# Reading a Nanobody Interface on a DUF6894 Family Protein

The target is a DUF6894 family protein from Rhizobium. The nanobody covers a surface made of neighboring strands and the loops beside them: mostly small and apolar, with a few polar or charged groups at its edges. Every structure and outcome described here was computed; none was measured.

Target sequence: MPKFYLHIVYADRIVPDLEGISFTDLEEAKQEARDSLPDLVAQALLSRRPDIPLAINICNANGDAVASVATDAAIPQLSPAAPPASGGGPGNGR

Starting nanobody: QVQLVESGGGSVQAGGSLRLSCAASGYTSSIQVIAWFRQAPGKGDERVAVINIVSGYTNYADSVKGRFTISQDNAKNTVYLQMNSLKPEDTALYYCASMSVLGGNYGYSNWGQGTQVTVSS

Structure prediction before any mutation:
């Protein structure tokens, strides 16, 4: 199973995934990125962190960027006042 | 391992337009983000525009929002900054920088030399 690295990208820095995760294919890696972004945004808003990530960028073992899941693509058109959960996970991969 | 070269700077009258280019070479497939910065005389650096070159997502400083547009041409490994409605306060050295996951630096680790933009009133 190929290994992918799911890096969290901010405007001023990258929080790297140094270990990587084995997936069946790239589409599963993209789905994991979609599933992770709502939680990252919720934690930033709830802990009053100043930074919302721009995206998760997915790299292969060579460090090549092969895909990206943007934060606004992974989260439904939610009010900026709160990170509510609509039933069934509307924040990603609907 | 990544080199960035800017071009397109010059002098223009207020209200005019310029387009800057940031050409990347080397291991360009590792680049995650390219941003344009500027440094005006007597001021610190300002990040004016950011593009996630993988997703195409962009972000702008309030000072340039609506006037500047960052874009990319993946075939040429080049990022552009279209600057419209230029003001004298836009006068600065403009330079691009990139973030990648190589080399252990997870901020802006590769910097161009810059291109001067001068806007006369």
């Amino acid at each position: 199973m190929p290994k992918f690295y799911l890096h969290i990208v901010y405007a001023d820095r990258i929080v790297p995934d140094l270990e990587g995760i084995s997936f069946t294919d790239l589409e599963e890696a993209k789905q994991e990125a979609r599933d992770s972004l709502p939680d990252l945004v919720a934690q930033a808003l709830l802990s009053r962190r100043p930074d919302i990530p721009l995206a998760i960028n997915i790299c292969n073992a060579n460090g090549d960027a092969v895909a990206s899941v943007a934060t606004d693509a992974a989260i439904p058109q939610l009010s900026p006042a709160a990170p509510p959960a609509s039933g069934g996970g509307p924040g990603n991969g609907r | 391992q990544v080199q960035l070269v800017e071009s397109g700077g010059g002098s223009v009258q207020a209200g005019g337009s310029l387009r800057l280019s940031c050409a990347a070479s080397g291991y360009t497939s590792s680049i995650q983000v390219i941003a344009w910065f500027r440094q005006a005389p007597g001021k610190g650096d300002e990040r004016v525009a950011v593009i996630n070159i993988v997703s195409g997502y962009t972000n702008y400083a309030d000072s340039v929002k609506g006037r500047f547009t960052i874009s990319q041409d993946n075939a040429k490994n080049t990022v552009y900054l279209q600057m419209n409605s230029l003001k004298p306060e836009d006068t600065a050295l403009y330079y691009c920088a990139s973030m990648s996951v190589l080399g252990g630096n997870y901020g802006y680790s590769n910097w161009g030399q810059g291109t001067q933009v001068t806007v006369s009133s």

Residues are numbered sequentially along each chain, not by an antibody scheme. At the start, three binder loops and one framework residue shared the work. In CDR1, Y27 and S29 met target N62, D64 and A65, while Q32 reached I14 and N57. In CDR2, N52 hydrogen-bonded to N57, V54 packed against N57, A65, A67 and S68, and Y57 lay on L54. In CDR3, M99, V101, Y106 and Y108 covered H7 and the loop from A11 to P16, where framework R47 also met A11.

## 1. S55T, V101E and Y108F

This mutant carried S to T at position 55 (CDR2), and V to E at 101 and Y to F at 108 (both CDR3). Scoring the trio suggested much poorer binding, so the parent sequence stayed. V101 had packed on target H7 and I14, and Y108 had packed on A11 and D12 while hydrogen-bonding to A11's backbone; S55 only grazed S68. The mutant's pose was too uncertain to read new contacts. Glutamate's charge probably suited the apolar side of I14 badly, though the three effects cannot be separated.

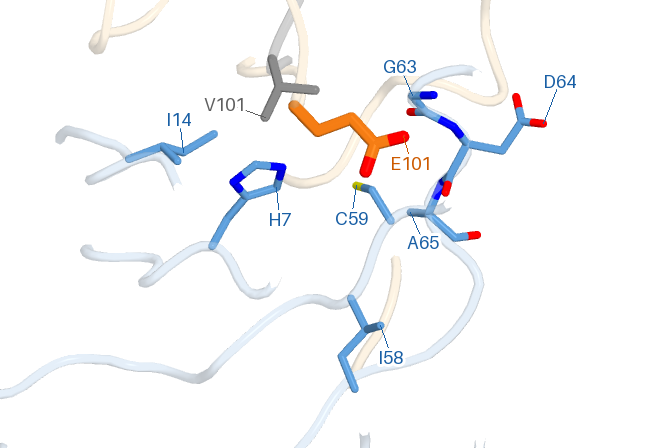
V101E beside target residues including H7, I14 and D64, laid onto the earlier design's pose; old side chain gray, new one orange, target residues blue. These views use one predicted model apiece and draw its polar contacts as dashes; only those that persist from model to model count as bonds in the text.

## 2. S30R, Y57K and L102T

The substitutions were S to R at position 30 (CDR1), Y to K at 57 (CDR2) and L to T at 102 (CDR3). Were they adopted, the target was predicted to be held more weakly; the parent sequence remained. R30 gained a hydrogen bond to N62's backbone, but Y27 lost its own. K57 left L54, packed on A70 and formed a salt bridge with D72. T102 lost a slight contact with N62. Perhaps the new charge pair did not repay the lost aromatic packing.

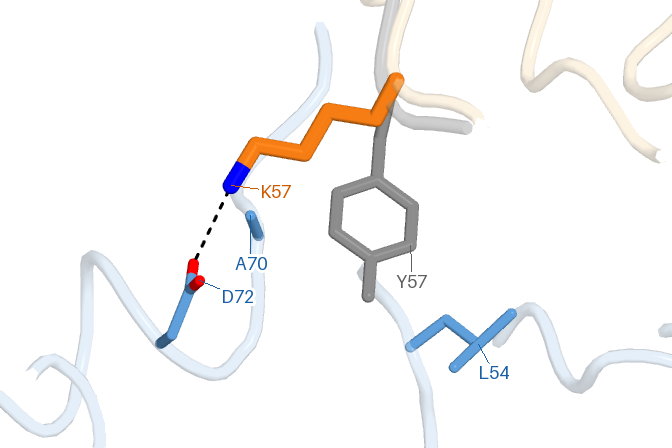
Y57K with target residues L54, A70 and D72.

## 3. N52Q and Y106L

Here N became Q at position 52 (CDR2) and Y became L at 106 (CDR3). The short version: binding was likely much worse, and the parent sequence was kept. N52 had hydrogen-bonded to target N57. Y106 had packed on I14 and P16 and paired with I14 backbone to backbone. No reliable pose emerged for the mutant. Glutamine keeps asparagine's amide but is longer, which may have spoiled the fit at N57.

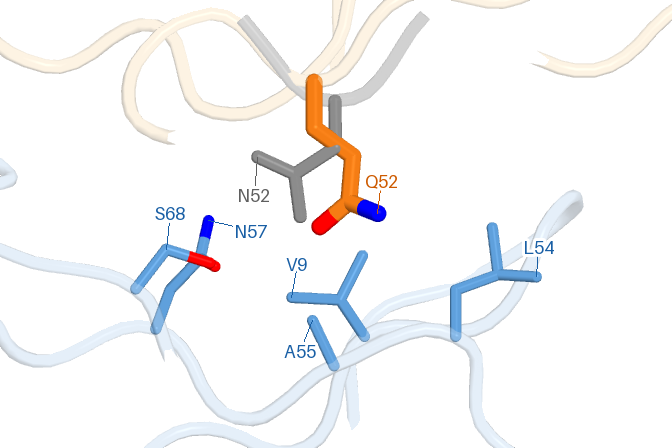
N52Q with target residues V9, L54, A55, N57 and S68.

## 4. Y57A, S100M and L102T

This mutant combined Y to A at position 57 (CDR2) with S to M at 100 and L to T at 102 (both CDR3). The predicted effect on target engagement was an improvement over the parent sequence, and all three changes were carried forward. Yet the contacts shrank: A57 gave up L54 for a light touch on A70, M100 stayed at the margin of I14, as S100 had, and T102 lost its slight contact with N62. The contacts do not explain the gain, and no single substitution can be credited.

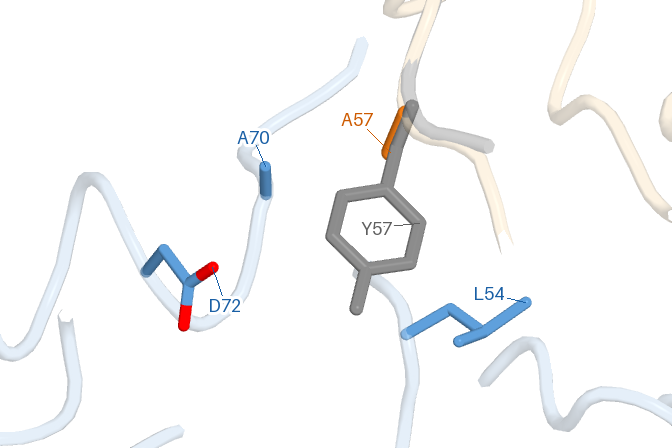
Y57A with target residues L54, A70 and D72.

## 5. Y27R, A57N and M100D

The substitutions were Y to R at position 27 (CDR1), A to N at 57 (CDR2) and M to D at 100 (CDR3). Relative to the parent sequence, they were predicted to leave the association about the same, and they were not kept. R27 gained a hydrogen bond to N62's backbone and a salt bridge with D64, where Y27 had only grazed both residues. N57 hydrogen-bonded to D72. D100 still just touched I14; a charge beside that apolar residue may have offset the gains.

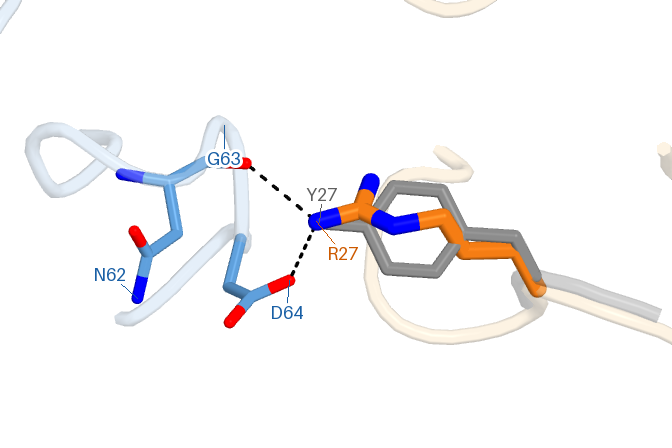
Y27R with target residues N62, G63 and D64.

## 6. N52R, V54H and M99K

N became R at position 52, V became H at 54 (both CDR2) and M became K at 99 (CDR3). For this variant, the predicted strength of binding shrank greatly, and the parent sequence stood. N52 had bonded to N57, V54 had packed on N57, A65, A67 and S68, and M99 had covered D12, R13 and I14. Their replacements had no dependable placement. Lysine may have been unwelcome near R13, which carries the same charge.

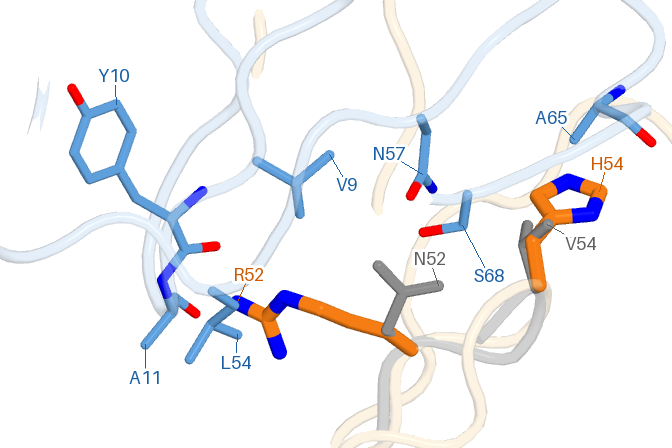
N52R and V54H beside target residues including N57, A65 and S68, laid onto the earlier design's pose.

## 7. Y27Q, I31L and Y106I

This mutant carried Y to Q at position 27, I to L at 31 (both CDR1) and Y to I at 106 (CDR3). Scoring suggested poorer binding, and the parent sequence was retained. Q27 lost Y27's light touch on N62 and D64, while L31 stayed at the edge of A65, as I31 had. I106 kept the backbone pairing with I14 but no longer packed on I14 or P16. Losing the broad aromatic ring was a plausible cost.

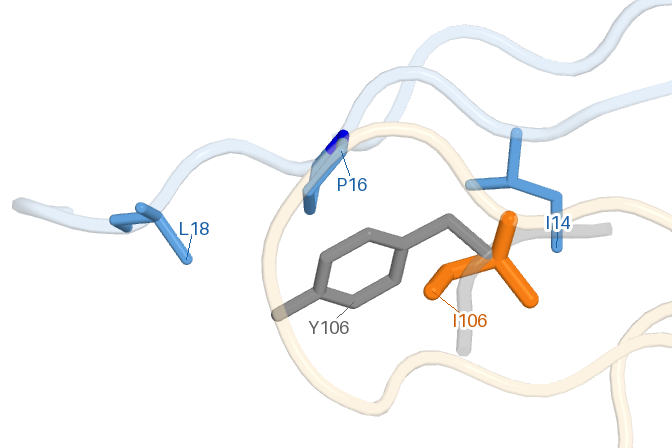
Y106I with target residues I14, P16 and L18.

## 8. Q32L, S55G and T102L

The changes were Q to L at position 32 (CDR1), S to G at 55 (CDR2) and T to L at 102 (CDR3), the last restoring the starting residue. With them adopted, the target was predicted to be held more tightly, and the trio joined the parent sequence. L32 kept its packing on I14 but gave up Q32's hydrogen bond to N57. G55 still grazed S68, L102 made no steady contact, and N52 added a hydrogen bond to S68. Leucine's apolar side chain probably suited I14 better, though the trio was not separated.

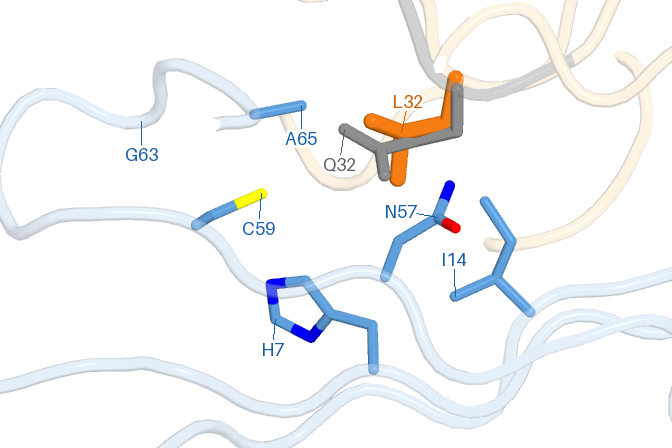
Q32L beside target residues including H7, I14 and N57.

## 9. L32P, V54H and Y108F

L became P at position 32 (CDR1), V became H at 54 (CDR2) and Y became F at 108 (CDR3). In short, binding was likely much worse, and the parent sequence stayed. L32 had packed on I14, V54 on N57, A65, A67 and S68, and Y108 on A11 and D12 with a hydrogen bond to A11's backbone. The mutant's pose could not be trusted. Phenylalanine lacks tyrosine's hydroxyl, so loss of that hydrogen bond may have contributed.

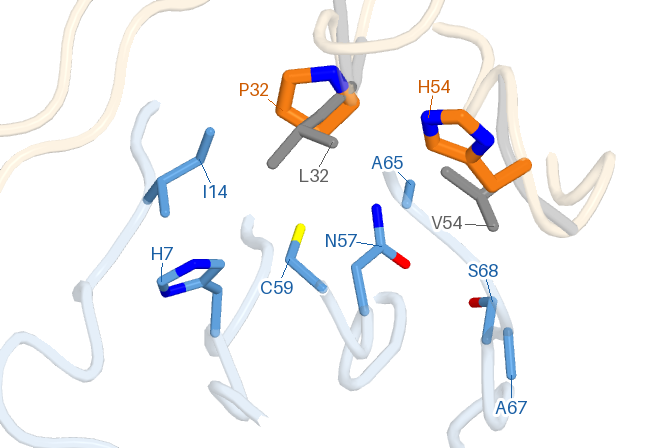
V54H and L32P beside target residues including I14, N57 and A67, laid onto the earlier design's pose.

## 10. L32I, G107L and Y108H

The substitutions were L to I at position 32 (CDR1), and G to L at 107 and Y to H at 108 (both CDR3). Target engagement was predicted to fall far below that of the parent sequence, which was kept. L32 had packed on I14, G107 had grazed D12, and Y108 had anchored to A11 and D12. No convincing pose replaced these contacts. Leucine's added bulk at 107 may have crowded the loop near D12.

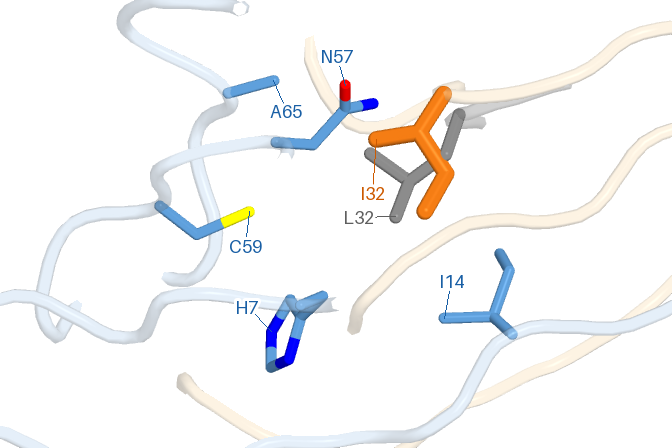
L32I with target residues H7, I14, N57, C59 and A65.

## 11. V33L, V54Y and M99D

This mutant had V to L at position 33 (CDR1), V to Y at 54 (CDR2) and M to D at 99 (CDR3). Relative to the parent sequence, it was predicted to weaken the association severely, and it was set aside. V33 had only brushed V9, V54 had packed on N57, A65, A67 and S68, and M99 had covered D12, R13 and I14. Again the pose was unreliable. Tyrosine was probably too large for the small patch under V54.

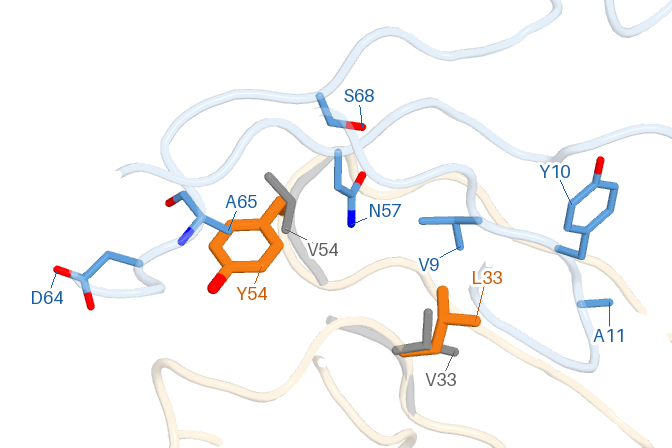
V54Y and V33L beside target residues including V9, N57 and S68, laid onto the earlier design's pose.

## 12. L32I, N52T and V54I

L became I at position 32 (CDR1), N became T at 52 and V became I at 54 (both CDR2). For this variant, the predicted strength of binding dropped sharply, leaving the parent sequence in place. This time the contacts were readable. I32 packed on V9, I14 and N57, and I54 kept A65, A67 and S68, lost N57 and gained a backbone hydrogen bond to S68. T52, however, lost N52's hydrogen bonds to N57 and S68. That polar loss is the likeliest cost visible here.

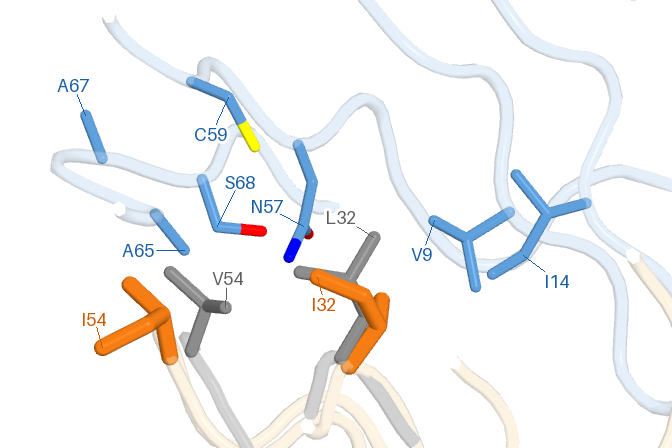
V54I and L32I beside target residues including I14, N57 and S68.

## 13. S29A and S30T

Both substitutions lay in CDR1: S to A at position 29 and S to T at 30. Scoring suggested roughly unchanged binding, and the parent sequence was retained. In that parent's pose, S29 only skimmed G63, D64 and A65, and S30 skimmed G63; A29 and T30 made no steady contact. V54 gained a backbone hydrogen bond to S68. With so little contact to lose, a small effect seems reasonable.

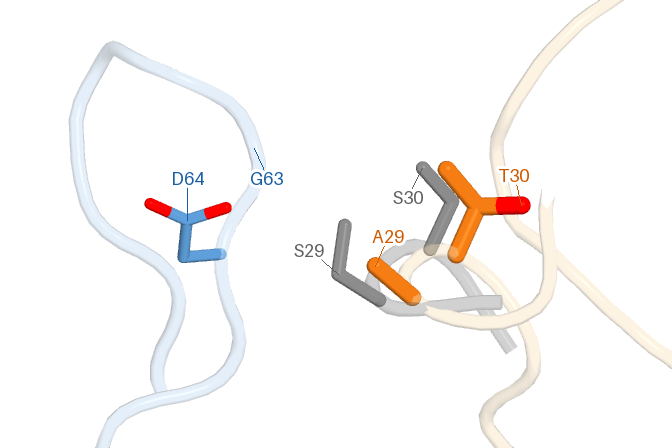
S29A and S30T with target residues G63 and D64.

## 14. Y27R and A57N

Y became R at position 27 (CDR1) and A became N at 57 (CDR2). With both in place, the target was predicted to be held more tightly, and both entered the parent sequence. R27 hydrogen-bonded to N62's backbone, where Y27 had lacked steady contact, and N57 hydrogen-bonded to L54's backbone, where A57 had only grazed L54. S29 now packed on D64 and paired backbone to backbone with A65, and V101 reached P16. The added polar contacts probably helped, but the pair was not separated.

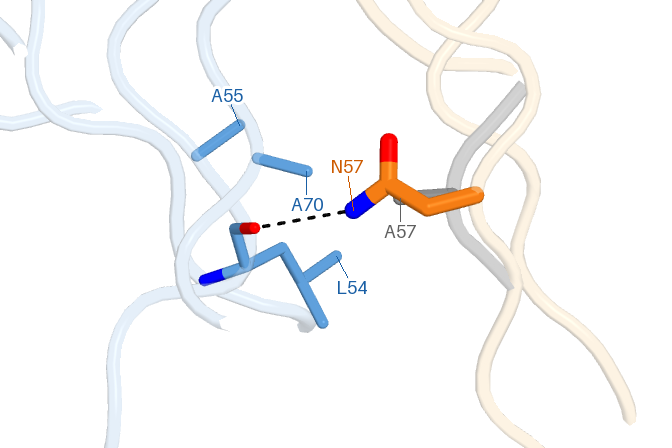
A57N with target residues L54, A55 and A70.

## 15. R27S, L32V and N59S

The changes were R to S at position 27, L to V at 32 (both CDR1) and N to S at 59 (CDR2). The short version: binding was likely far worse, and the parent sequence stood. S27 lost R27's bond to N62's backbone. V32 kept I14 but lost H7 and N57, and S59 lost a light touch on A11. S29 also lost its contacts with D64 and A65. Valine's shorter side chain may explain the reduced reach at 32.

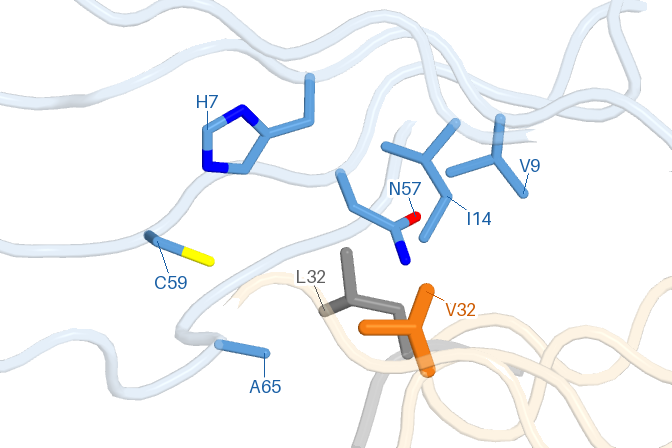
L32V beside target residues including H7, I14 and N57.

## 16. R27N and V50A

This mutant carried R to N at position 27 (CDR1) and V to A at 50 (CDR2). Its predicted target engagement was reduced relative to the parent sequence, which was kept. N27 lost the hydrogen bond to N62's backbone. A50 barely met A11, where V50 had packed, although N59 moved onto A11. Asparagine is shorter than arginine, so it may simply not have reached N62.

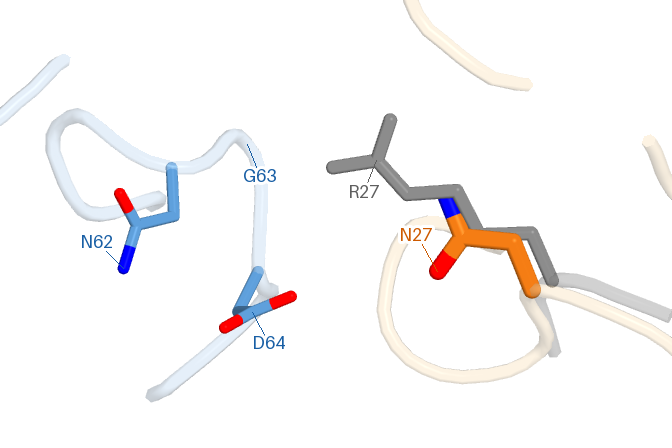
R27N with target residues N62, G63 and D64.

## 17. S30M, N57G and Y106W

S became M at position 30 (CDR1), N became G at 57 (CDR2) and Y became W at 106 (CDR3). Relative to the parent sequence, the trio was predicted to weaken the association severely, and it was dropped. W106 kept the backbone pairing and its packing on I14 and P16, and even added L18. G57 lost the hydrogen bond to L54's backbone, M30 lost a slight contact with D64, and R47 no longer packed on D12. Glycine has no side chain to replace asparagine's bond, but that alone may not explain so large a drop.

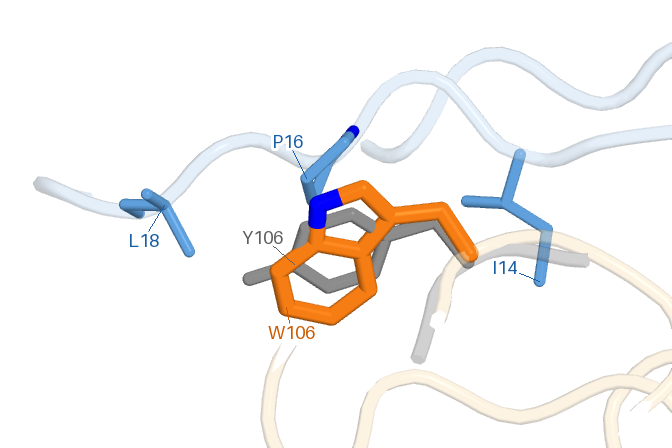
Y106W with target residues I14, P16 and L18.

## 18. M99Y and M100I

Both changes were in CDR3: M to Y at position 99 and M to I at 100. For this variant, the predicted strength of binding fell sharply, and the parent sequence remained. Y99 kept I14 but lost D12 and R13, and I100 lost M100's light touch on I14. Elsewhere, V33 gained I14, N59 gained A11, and R47 exchanged packing on A11 for a hydrogen bond to D12's backbone. V54 lost A65, and N57 lost its bond to L54's backbone. The rigid ring may have followed the loop less well than flexible methionine.

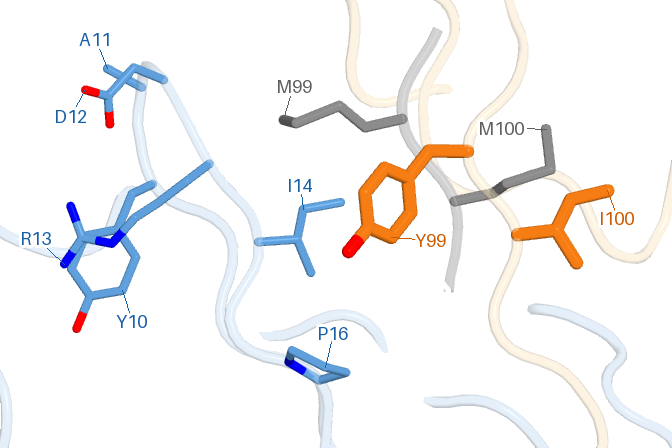
M99Y and M100I beside target residues including D12, R13 and I14.

## 19. S29Y, M100E and Y106S

S became Y at position 29 (CDR1), M became E at 100 and Y became S at 106 (both CDR3). Scoring suggested much poorer binding, so the parent sequence was unchanged. Y29 lost S29's contacts with D64 and A65, and E100 still only touched I14. S106 kept the backbone pairing with I14 but not the packing on I14 and P16. R27 lost N62, and V101 lost P16. Serine is too small to replace tyrosine's packing, a likely part of the loss.

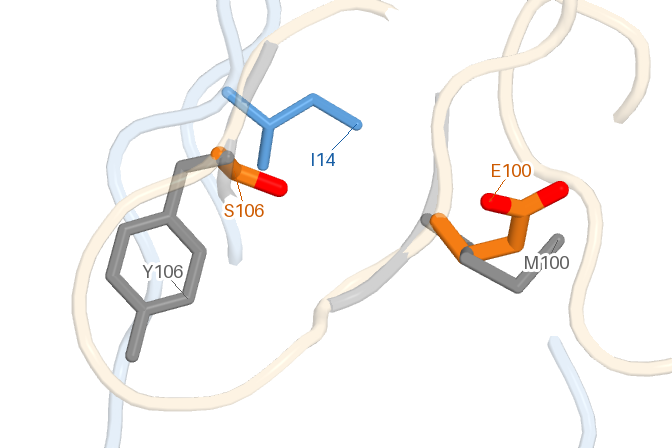
Y106S and M100E near target residue I14, with the old binder laid onto the new pose.

## The design that emerged

The overall best was the mutant from section 14. It differed from the start by Y27R, Q32L, S55G, Y57N and S100M, and was predicted to bind far better than the start.

Final nanobody: QVQLVESGGGSVQAGGSLRLSCAASGRTSSILVIAWFRQAPGKGDERVAVINIVGGNTNYADSVKGRFTISQDNAKNTVYLQMNSLKPEDTALYYCASMMVLGGNYGYSNWGQGTQVTVSS

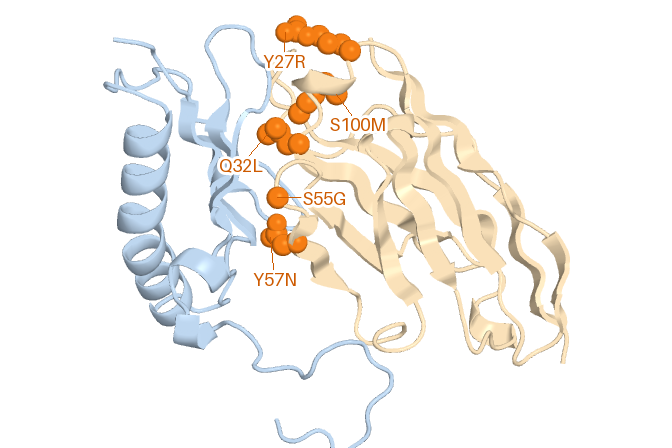
The whole final complex, with the target pale blue, the binder pale orange and the side chains that differ from the start shown as orange spheres.

## What this target wants from a binder

The predictions favor an apolar center with polar contacts around it. Because most substitutions came in groups, these lessons are tendencies, not isolated effects.

At 54, valine suits the small patch of A65, A67 and S68; mutants with histidine, tyrosine or isoleucine there all fared far worse. At 52, asparagine bonds to N57 and S68, and mutants with glutamine, arginine or threonine also fell far behind. At 32, leucine entered with a gain, while proline, isoleucine and valine appeared only in much poorer mutants.

In CDR3, keep a flexible apolar methionine at 99, over D12, R13 and I14, and avoid lysine, aspartate or tyrosine. Keep tyrosine at 106 for I14 and P16; backbone pairing survived its replacement by isoleucine or serine, but was not enough. Even tryptophan, which kept the packing, came with a large loss. Keep tyrosine at 108 for A11 and D12. Valine at 101 suits H7, I14 and P16, and the one mutant with a charge there did badly.

At the edges, arginine at 27 can reach N62's backbone and asparagine at 57 can reach L54's; they entered together with a gain. Serine at 29 can meet D64 and A65, though alanine was tolerated when those contacts were slight. Position 102 tolerated both leucine and threonine in improved designs, so it is a poor place to look for binding. Finally, new contacts alone are no guarantee: several mutants gained some and were still predicted to bind worse.